Interviewer: The target is a bacterial DUF4911 domain-containing protein: MQITYLRIARAKIAWFKFILEGYDGLCILSTVDRDKGLVSVTYHPSSTAELFALLAALSPDLSPYWAPGAGTDV

The starting binder is a nanobody, numbered sequentially rather than by an antibody scheme: QVQLQESGGGSVQAGGSLRLSCVASGSISSDRFDDWYRQAPGKQRELVAGINAKGKTDYGDFVKGRFTISRDNAKNTVYLQMDSLKPEDTAVYYCAAFILYSSKAAGRYWGHGTQVTVSS

Where do they meet?

Designer: Every structure and outcome here comes from computation, not measurement. The site is mostly helical. The binder's CDR1 and CDR2 loops cover the target's Trp15, Phe18, Ile19, Glu21 and Gly22, along with Tyr23 and Asp24 in the adjoining loop. CDR3 also reaches the target's Tyr23, and lies along its helical stretch from Ala49 to Asp61.

Interviewer: The first round pairs F33Y with K104R. Is that a stronger binder, a weaker binder, or no change?

Designer: A weaker binder, by prediction. In the starting design, the binder's Phe33 in CDR1 rests against the target's Trp15, Phe18 and Ile19, while Lys104 in CDR3 meets the target's Ala49 and Glu50. The variant has no reliable pose, and this round cannot separate the two mutations.

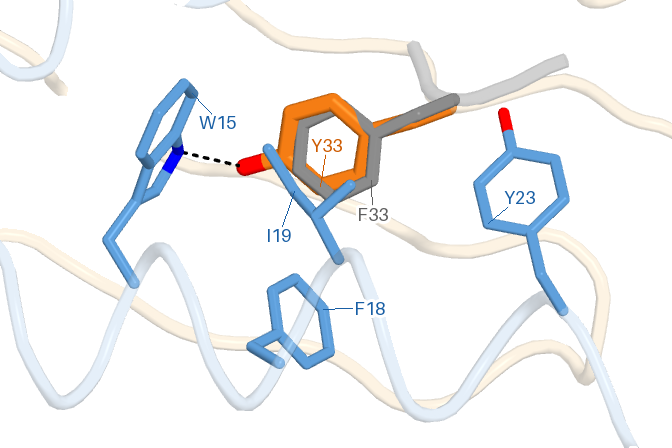
F33Y beside the target's Trp15, Phe18, Ile19 and Tyr23, with the old side chain gray, the new one orange and target residues blue. In every panel, a dashed line is a polar contact in that particular model; the discussion ignores those that don't recur across predictions.

Interviewer: Does F33Y alone enhance binding?

Designer: No, it reduces predicted binding, and again the binder cannot be placed confidently. Tyrosine adds only a hydroxyl, which may be hard to accommodate against the hydrophobic patch in this version of the binder. The start remains the running best.

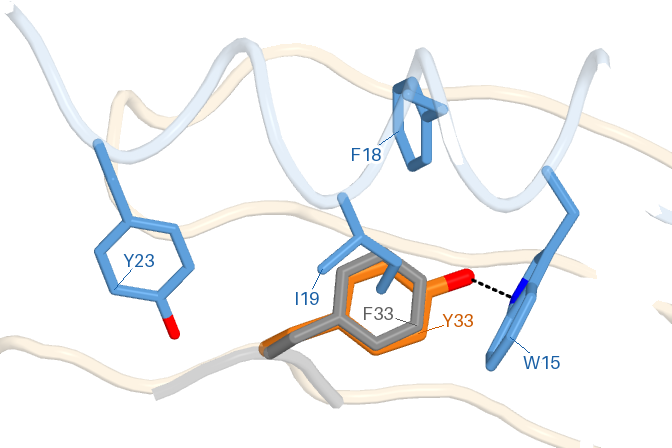
F33Y with the target's Trp15, Phe18, Ile19 and Tyr23.

Interviewer: Does a variant with T57W and R108D retain less affinity than the running best?

Designer: Yes, it is predicted to retain less. The binder's Arg108 in CDR3 forms a salt bridge with the target's Asp61, so aspartate could turn attraction into repulsion. But tryptophan also adds bulk in CDR2, where Thr57 only grazes the target's Phe18. With no dependable pose, either could be responsible.

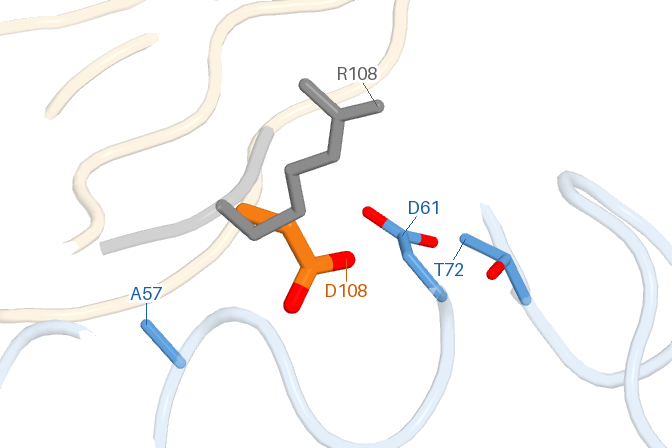
R108D laid onto the earlier design's pose, near the target's Ala57, Asp61 and Thr72.

Interviewer: Would F33T strengthen the grip?

Designer: No, modelled binding stays roughly where it was. Threonine still touches the target's Phe18 and Ile19 but loses Trp15, and the pose shifts. The binder's Lys56 gains a salt bridge to the target's Glu21, its Phe98 trades the target's Tyr23 for Ile19, and its Lys104 leaves the target's Ala49 and Glu50. Gains and losses may cancel, and Phe33 stays.

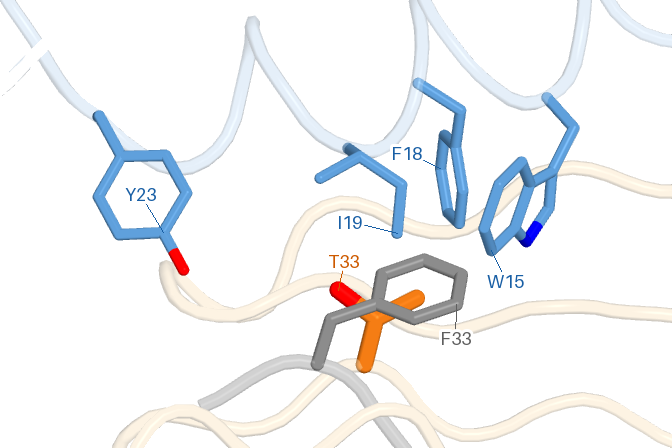
F33T with the target's Trp15, Phe18, Ile19 and Tyr23.

Interviewer: Is D58S favourable or unfavourable for binding?

Designer: Favourable in the prediction, so it joins the running best. Both aspartate and serine at this CDR2 position lie against the target's Phe18, so the contacts alone don't explain it. Plausibly, a small neutral side chain is easier to bury beside an aromatic ring than a carboxylate.

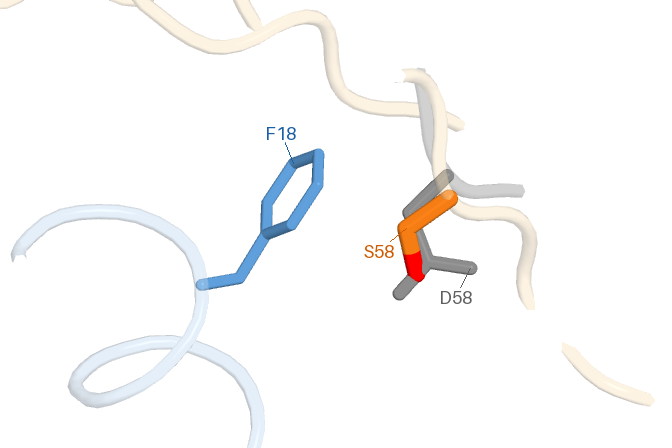
D58S beside the target's Phe18.

Interviewer: How would you sort R32I with F98E: stronger, weaker or unchanged?

Designer: Far weaker, as computed, with no trustworthy pose. The binder's Phe98 in CDR3 sits among the target's Tyr23, Leu54, Ala57 and Leu58, whereas Arg32 in CDR1 just brushes that tyrosine. Putting a charge into the hydrophobic patch is the likelier cause, though neither mutation is tested alone.

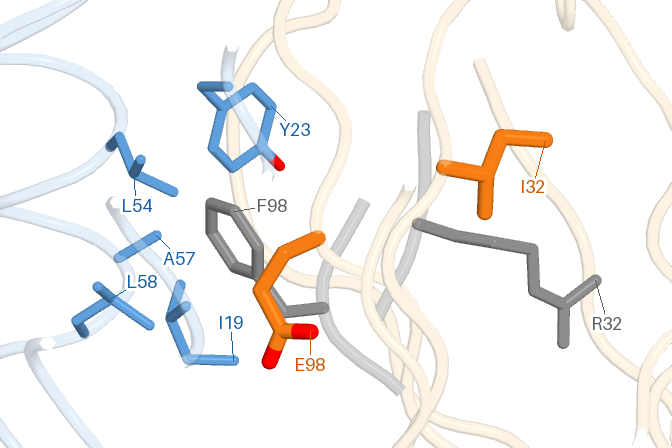
F98E and R32I with the target's Ile19, Tyr23, Leu54, Ala57 and Leu58.

Interviewer: Does F98L enhance binding?

Designer: Yes, it greatly enhances predicted binding and is carried forward. Leucine keeps the target's Leu54 and Leu58 while giving up Tyr23 and Ala57. The binder's Leu100 and Ala106 now reach the target's Leu54, and its Arg108 reaches the target's Ala57, although framework Arg45 loses the target's Pro68. The smaller side chain seems to let the rest of CDR3 settle against the helix.

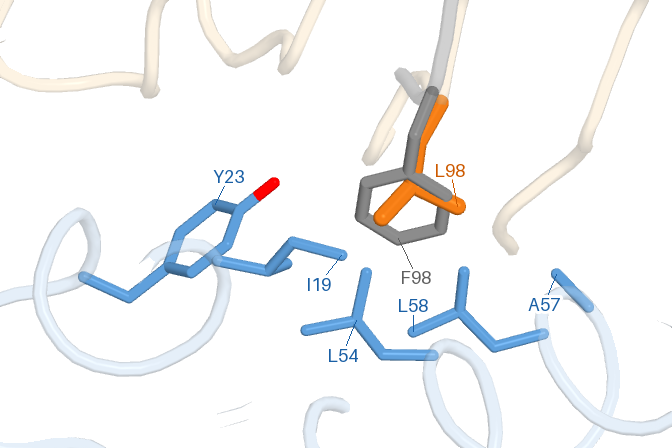
F98L among the target's Ile19, Tyr23, Leu54, Ala57 and Leu58.

Interviewer: Does L98M retain less affinity than this running best?

Designer: Yes, far less by prediction. Methionine touches the same target residues, Leu54 and Leu58, so the contacts don't account for the drop. Leucine's branched shape may fit more snugly than a longer, flexible chain.

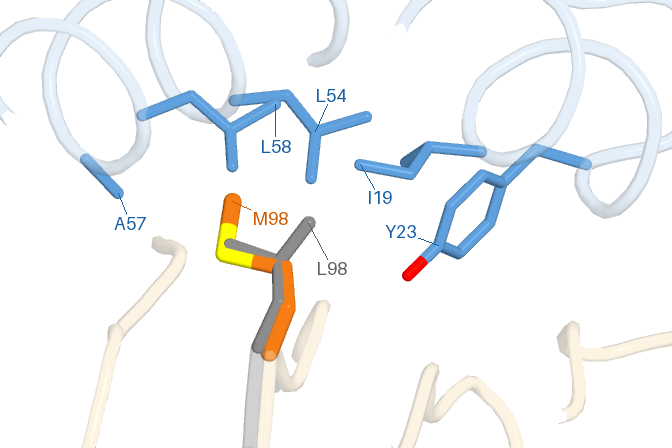
L98M among the target's Ile19, Tyr23, Leu54, Ala57 and Leu58.

Interviewer: Would K54R strengthen the binder's hold?

Designer: No, expected binding is about the same, and lysine stays. Arginine at this CDR2 position keeps the hydrogen bond to the backbone of the target's Glu21 and the contact with Gly22, but loses the salt bridge to Asp24. The binder's Leu98 meanwhile picks up the target's Tyr23. Perhaps that compensates, or the bridge contributes little.

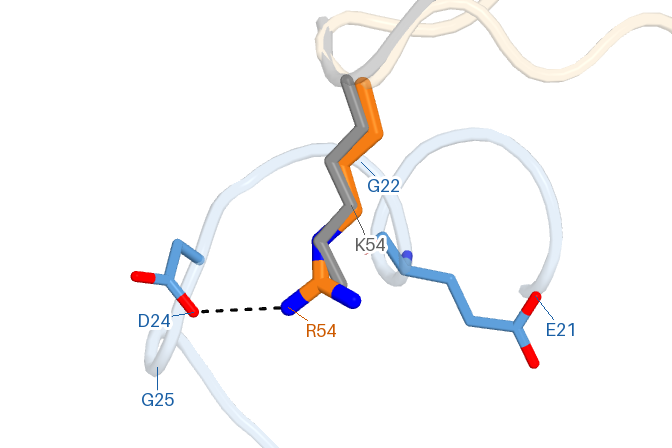
K54R near the target's Glu21, Gly22, Asp24 and Gly25.

Interviewer: Is N52K with A106V favourable or unfavourable?

Designer: Strongly unfavourable, the prediction says. The binder's Asn52 in CDR2 hydrogen-bonds to the backbone of the target's Phe18 and lies against that residue and Gly22. Its Ala106 in CDR3 fits against the target's Ala53 and Leu54. Either larger replacement might crowd its helix, but there is no reliable pose to show which.

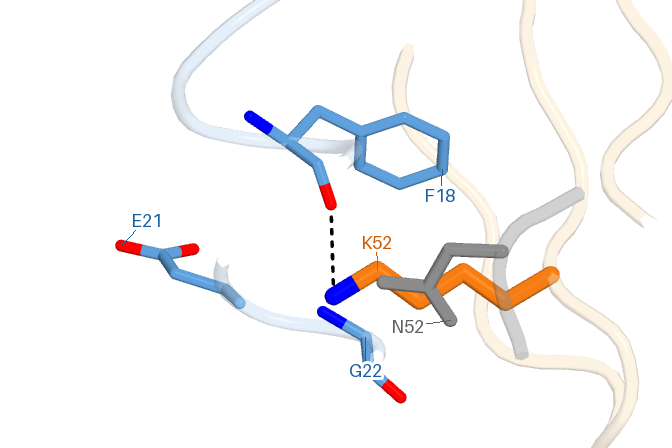
N52K near the target's Phe18, Glu21 and Gly22.

Interviewer: This round combines D31L with F33Y. Stronger, weaker or no change?

Designer: A stronger binder, as modelled, and both enter the running best. The binder's Tyr33 keeps the packing against the target's Trp15, Phe18 and Ile19, and adds a hydrogen bond to Trp15. Nearby in CDR1, Asp31 leans on the target's Tyr23, which Leu31 hardly reaches. The hydrogen bond may help, yet F33Y alone is unfavourable in the starting design. Its effect may depend on D31L, D58S or F98L, or D31L may supply the gain.

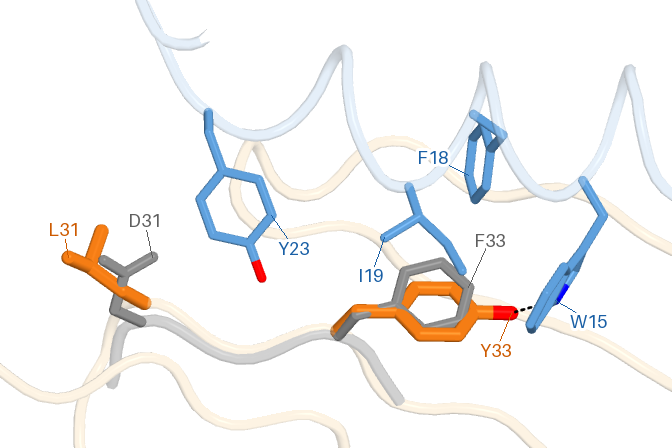
F33Y and D31L with the target's Trp15, Phe18, Ile19 and Tyr23.

Interviewer: Does K56F enhance binding?

Designer: No, predicted binding is essentially unaltered, so lysine remains. Both side chains at this CDR2 position rest on the target's Phe18, which suggests that lysine's hydrocarbon stem serves about as well as a ring.

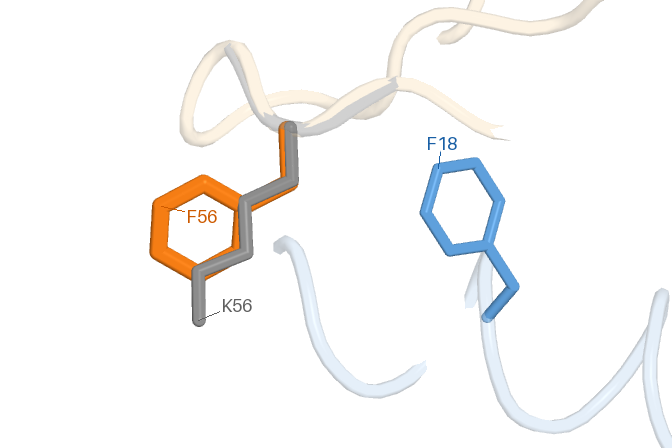
K56F beside the target's Phe18.

Interviewer: Does Y33G with T57M retain less affinity?

Designer: Yes, its computed affinity is lower. Glycine gives up tyrosine's hydrogen bond and its packing against the target's Trp15, Phe18 and Ile19, leaving a faint contact with Tyr23. The binder's Met57, like threonine, only skims the target's Phe18, and its Lys56 loses that ring. Removing the side chain at 33 looks the likelier cause, but it isn't isolated.

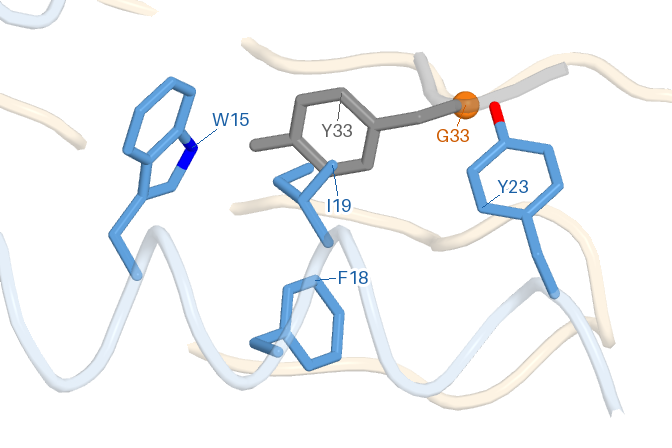
Y33G with the target's Trp15, Phe18, Ile19 and Tyr23.

Interviewer: Would L98Y strengthen the grip?

Designer: No, it greatly weakens the predicted grip. Tyrosine keeps the target's Leu58, reaches Trp15, Ile19 and Ala57, and hydrogen-bonds to Asp61, but leaves Leu54. The binder's Leu31 gains the target's Tyr23, while its Leu100 loses the target's Leu54 and its Arg108 loses the target's Ala57. The ring may prop CDR3 away from the helix, gaining contacts at its neighbours' expense.

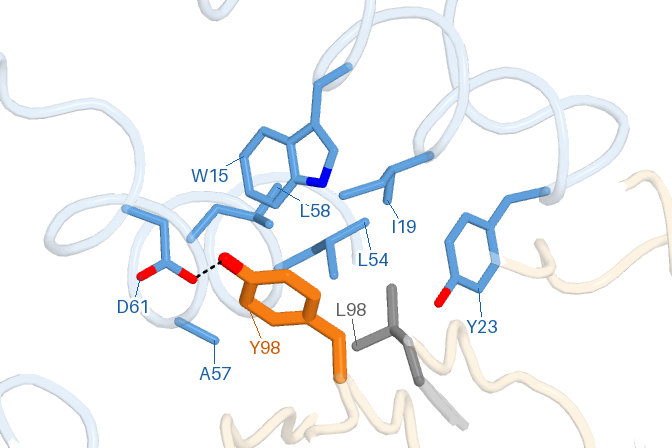
L98Y among the target's Trp15, Ile19, Tyr23, Leu54, Ala57, Leu58 and Asp61.

Interviewer: Is A53L with K104L favourable or unfavourable?

Designer: Unfavourable, by prediction. In CDR2, Leu53 touches the target's Gly22 and Tyr23 as alanine does. In CDR3, Leu104 loses lysine's packing against the target's Ala49 and Glu50. The binder's Leu100 also leaves the target's Tyr23 and Leu54, and its Ala106 leaves the target's Ala53. New contacts apparently don't compensate: the binder's Arg32 meets the target's Tyr23, and its Asp35 and Arg108 meet the target's Trp15. Either mutation could drive this.

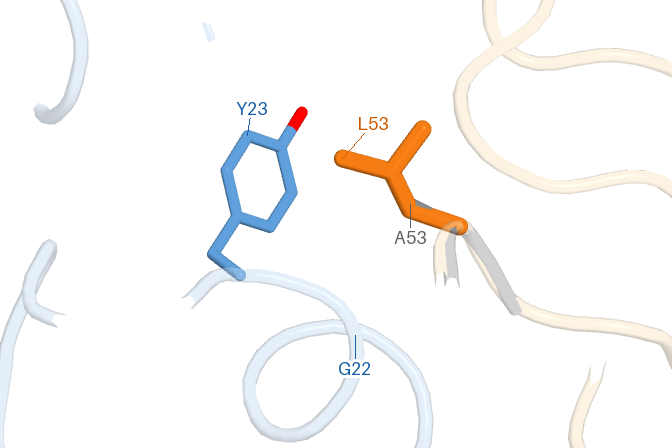
A53L beside the target's Gly22 and Tyr23.

Interviewer: Where does A105S fall: stronger, weaker or no change?

Designer: No appreciable change is predicted, and alanine stays. Either residue at this CDR3 position only grazes the target's Ala53, so the hydroxyl probably has little to act on.

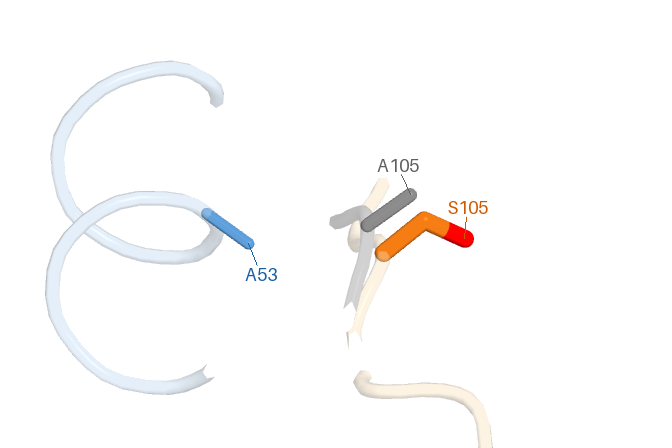
A105S beside the target's Ala53.

Interviewer: Does A106G enhance binding?

Designer: No, it reduces modelled binding. The binder's Ala106 nestles against the target's Ala53 and Leu54, whereas glycine scarcely reaches the helix. The binder's Leu100 and Lys104 also lose the target's Glu50, and Lys104 loses Ala49 on the same helix. The methyl group may both fill space and steady the loop.

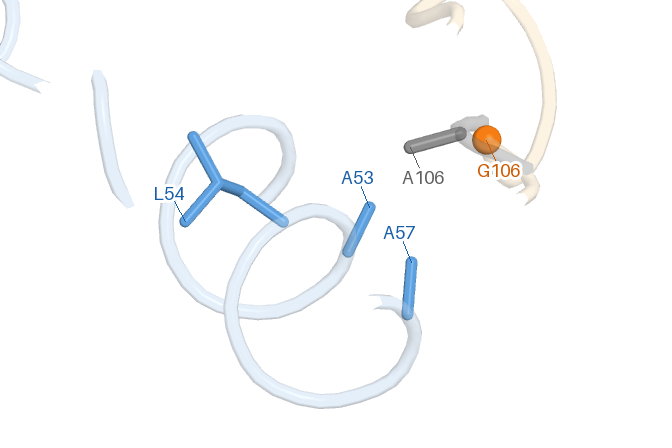
A106G near the target's Ala53, Leu54 and Ala57.

Interviewer: Which design comes out best overall?

Designer: The one carrying D31L, F33Y, D58S and F98L, predicted to bind far better than the start and modelled with a confident interface: QVQLQESGGGSVQAGGSLRLSCVASGSISSLRYDDWYRQAPGKQRELVAGINAKGKTSYGDFVKGRFTISRDNAKNTVYLQMDSLKPEDTAVYYCAALILYSSKAAGRYWGHGTQVTVSS

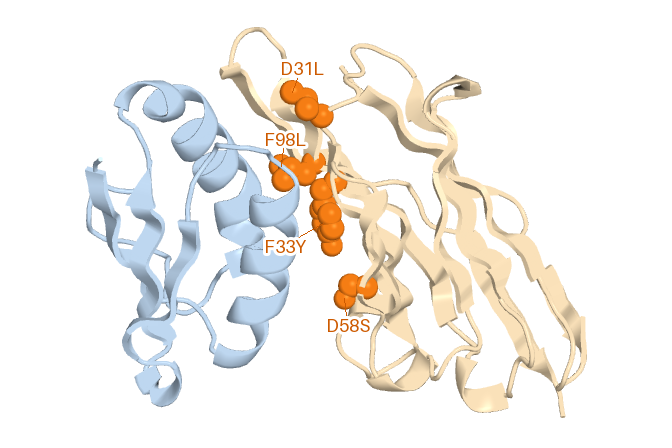
The final complex, with the target pale blue, the binder pale orange and side chains that differ from the start as orange spheres.

Interviewer: What does this target want from a binder?

Designer: The predictions favour a close hydrophobic fit around the target's Leu54 and Leu58. That means leucine at binder position 98, where phenylalanine, tyrosine and methionine all fare far worse, supported by Leu100 and by alanine rather than glycine at 106. The binder's Lys104 and Arg108 flank this patch, near the target's acidic Glu50 and Asp61.

Around the target's Trp15 and Phe18, they favour serine over aspartate at binder position 58 and a side chain that packs at 33. The best design has tyrosine there alongside Leu31, though tyrosine is not favoured in every setting. The binder's Asn52 and Lys54 supply hydrogen bonds to the target's backbone, and its positions 54, 56 and 105 tolerate the swaps tried.

On the less certain evidence of paired mutations, the predictions disfavour acidic residues at binder positions 98 and 108, glycine at 33, and extra bulk at 52, 53 and 106.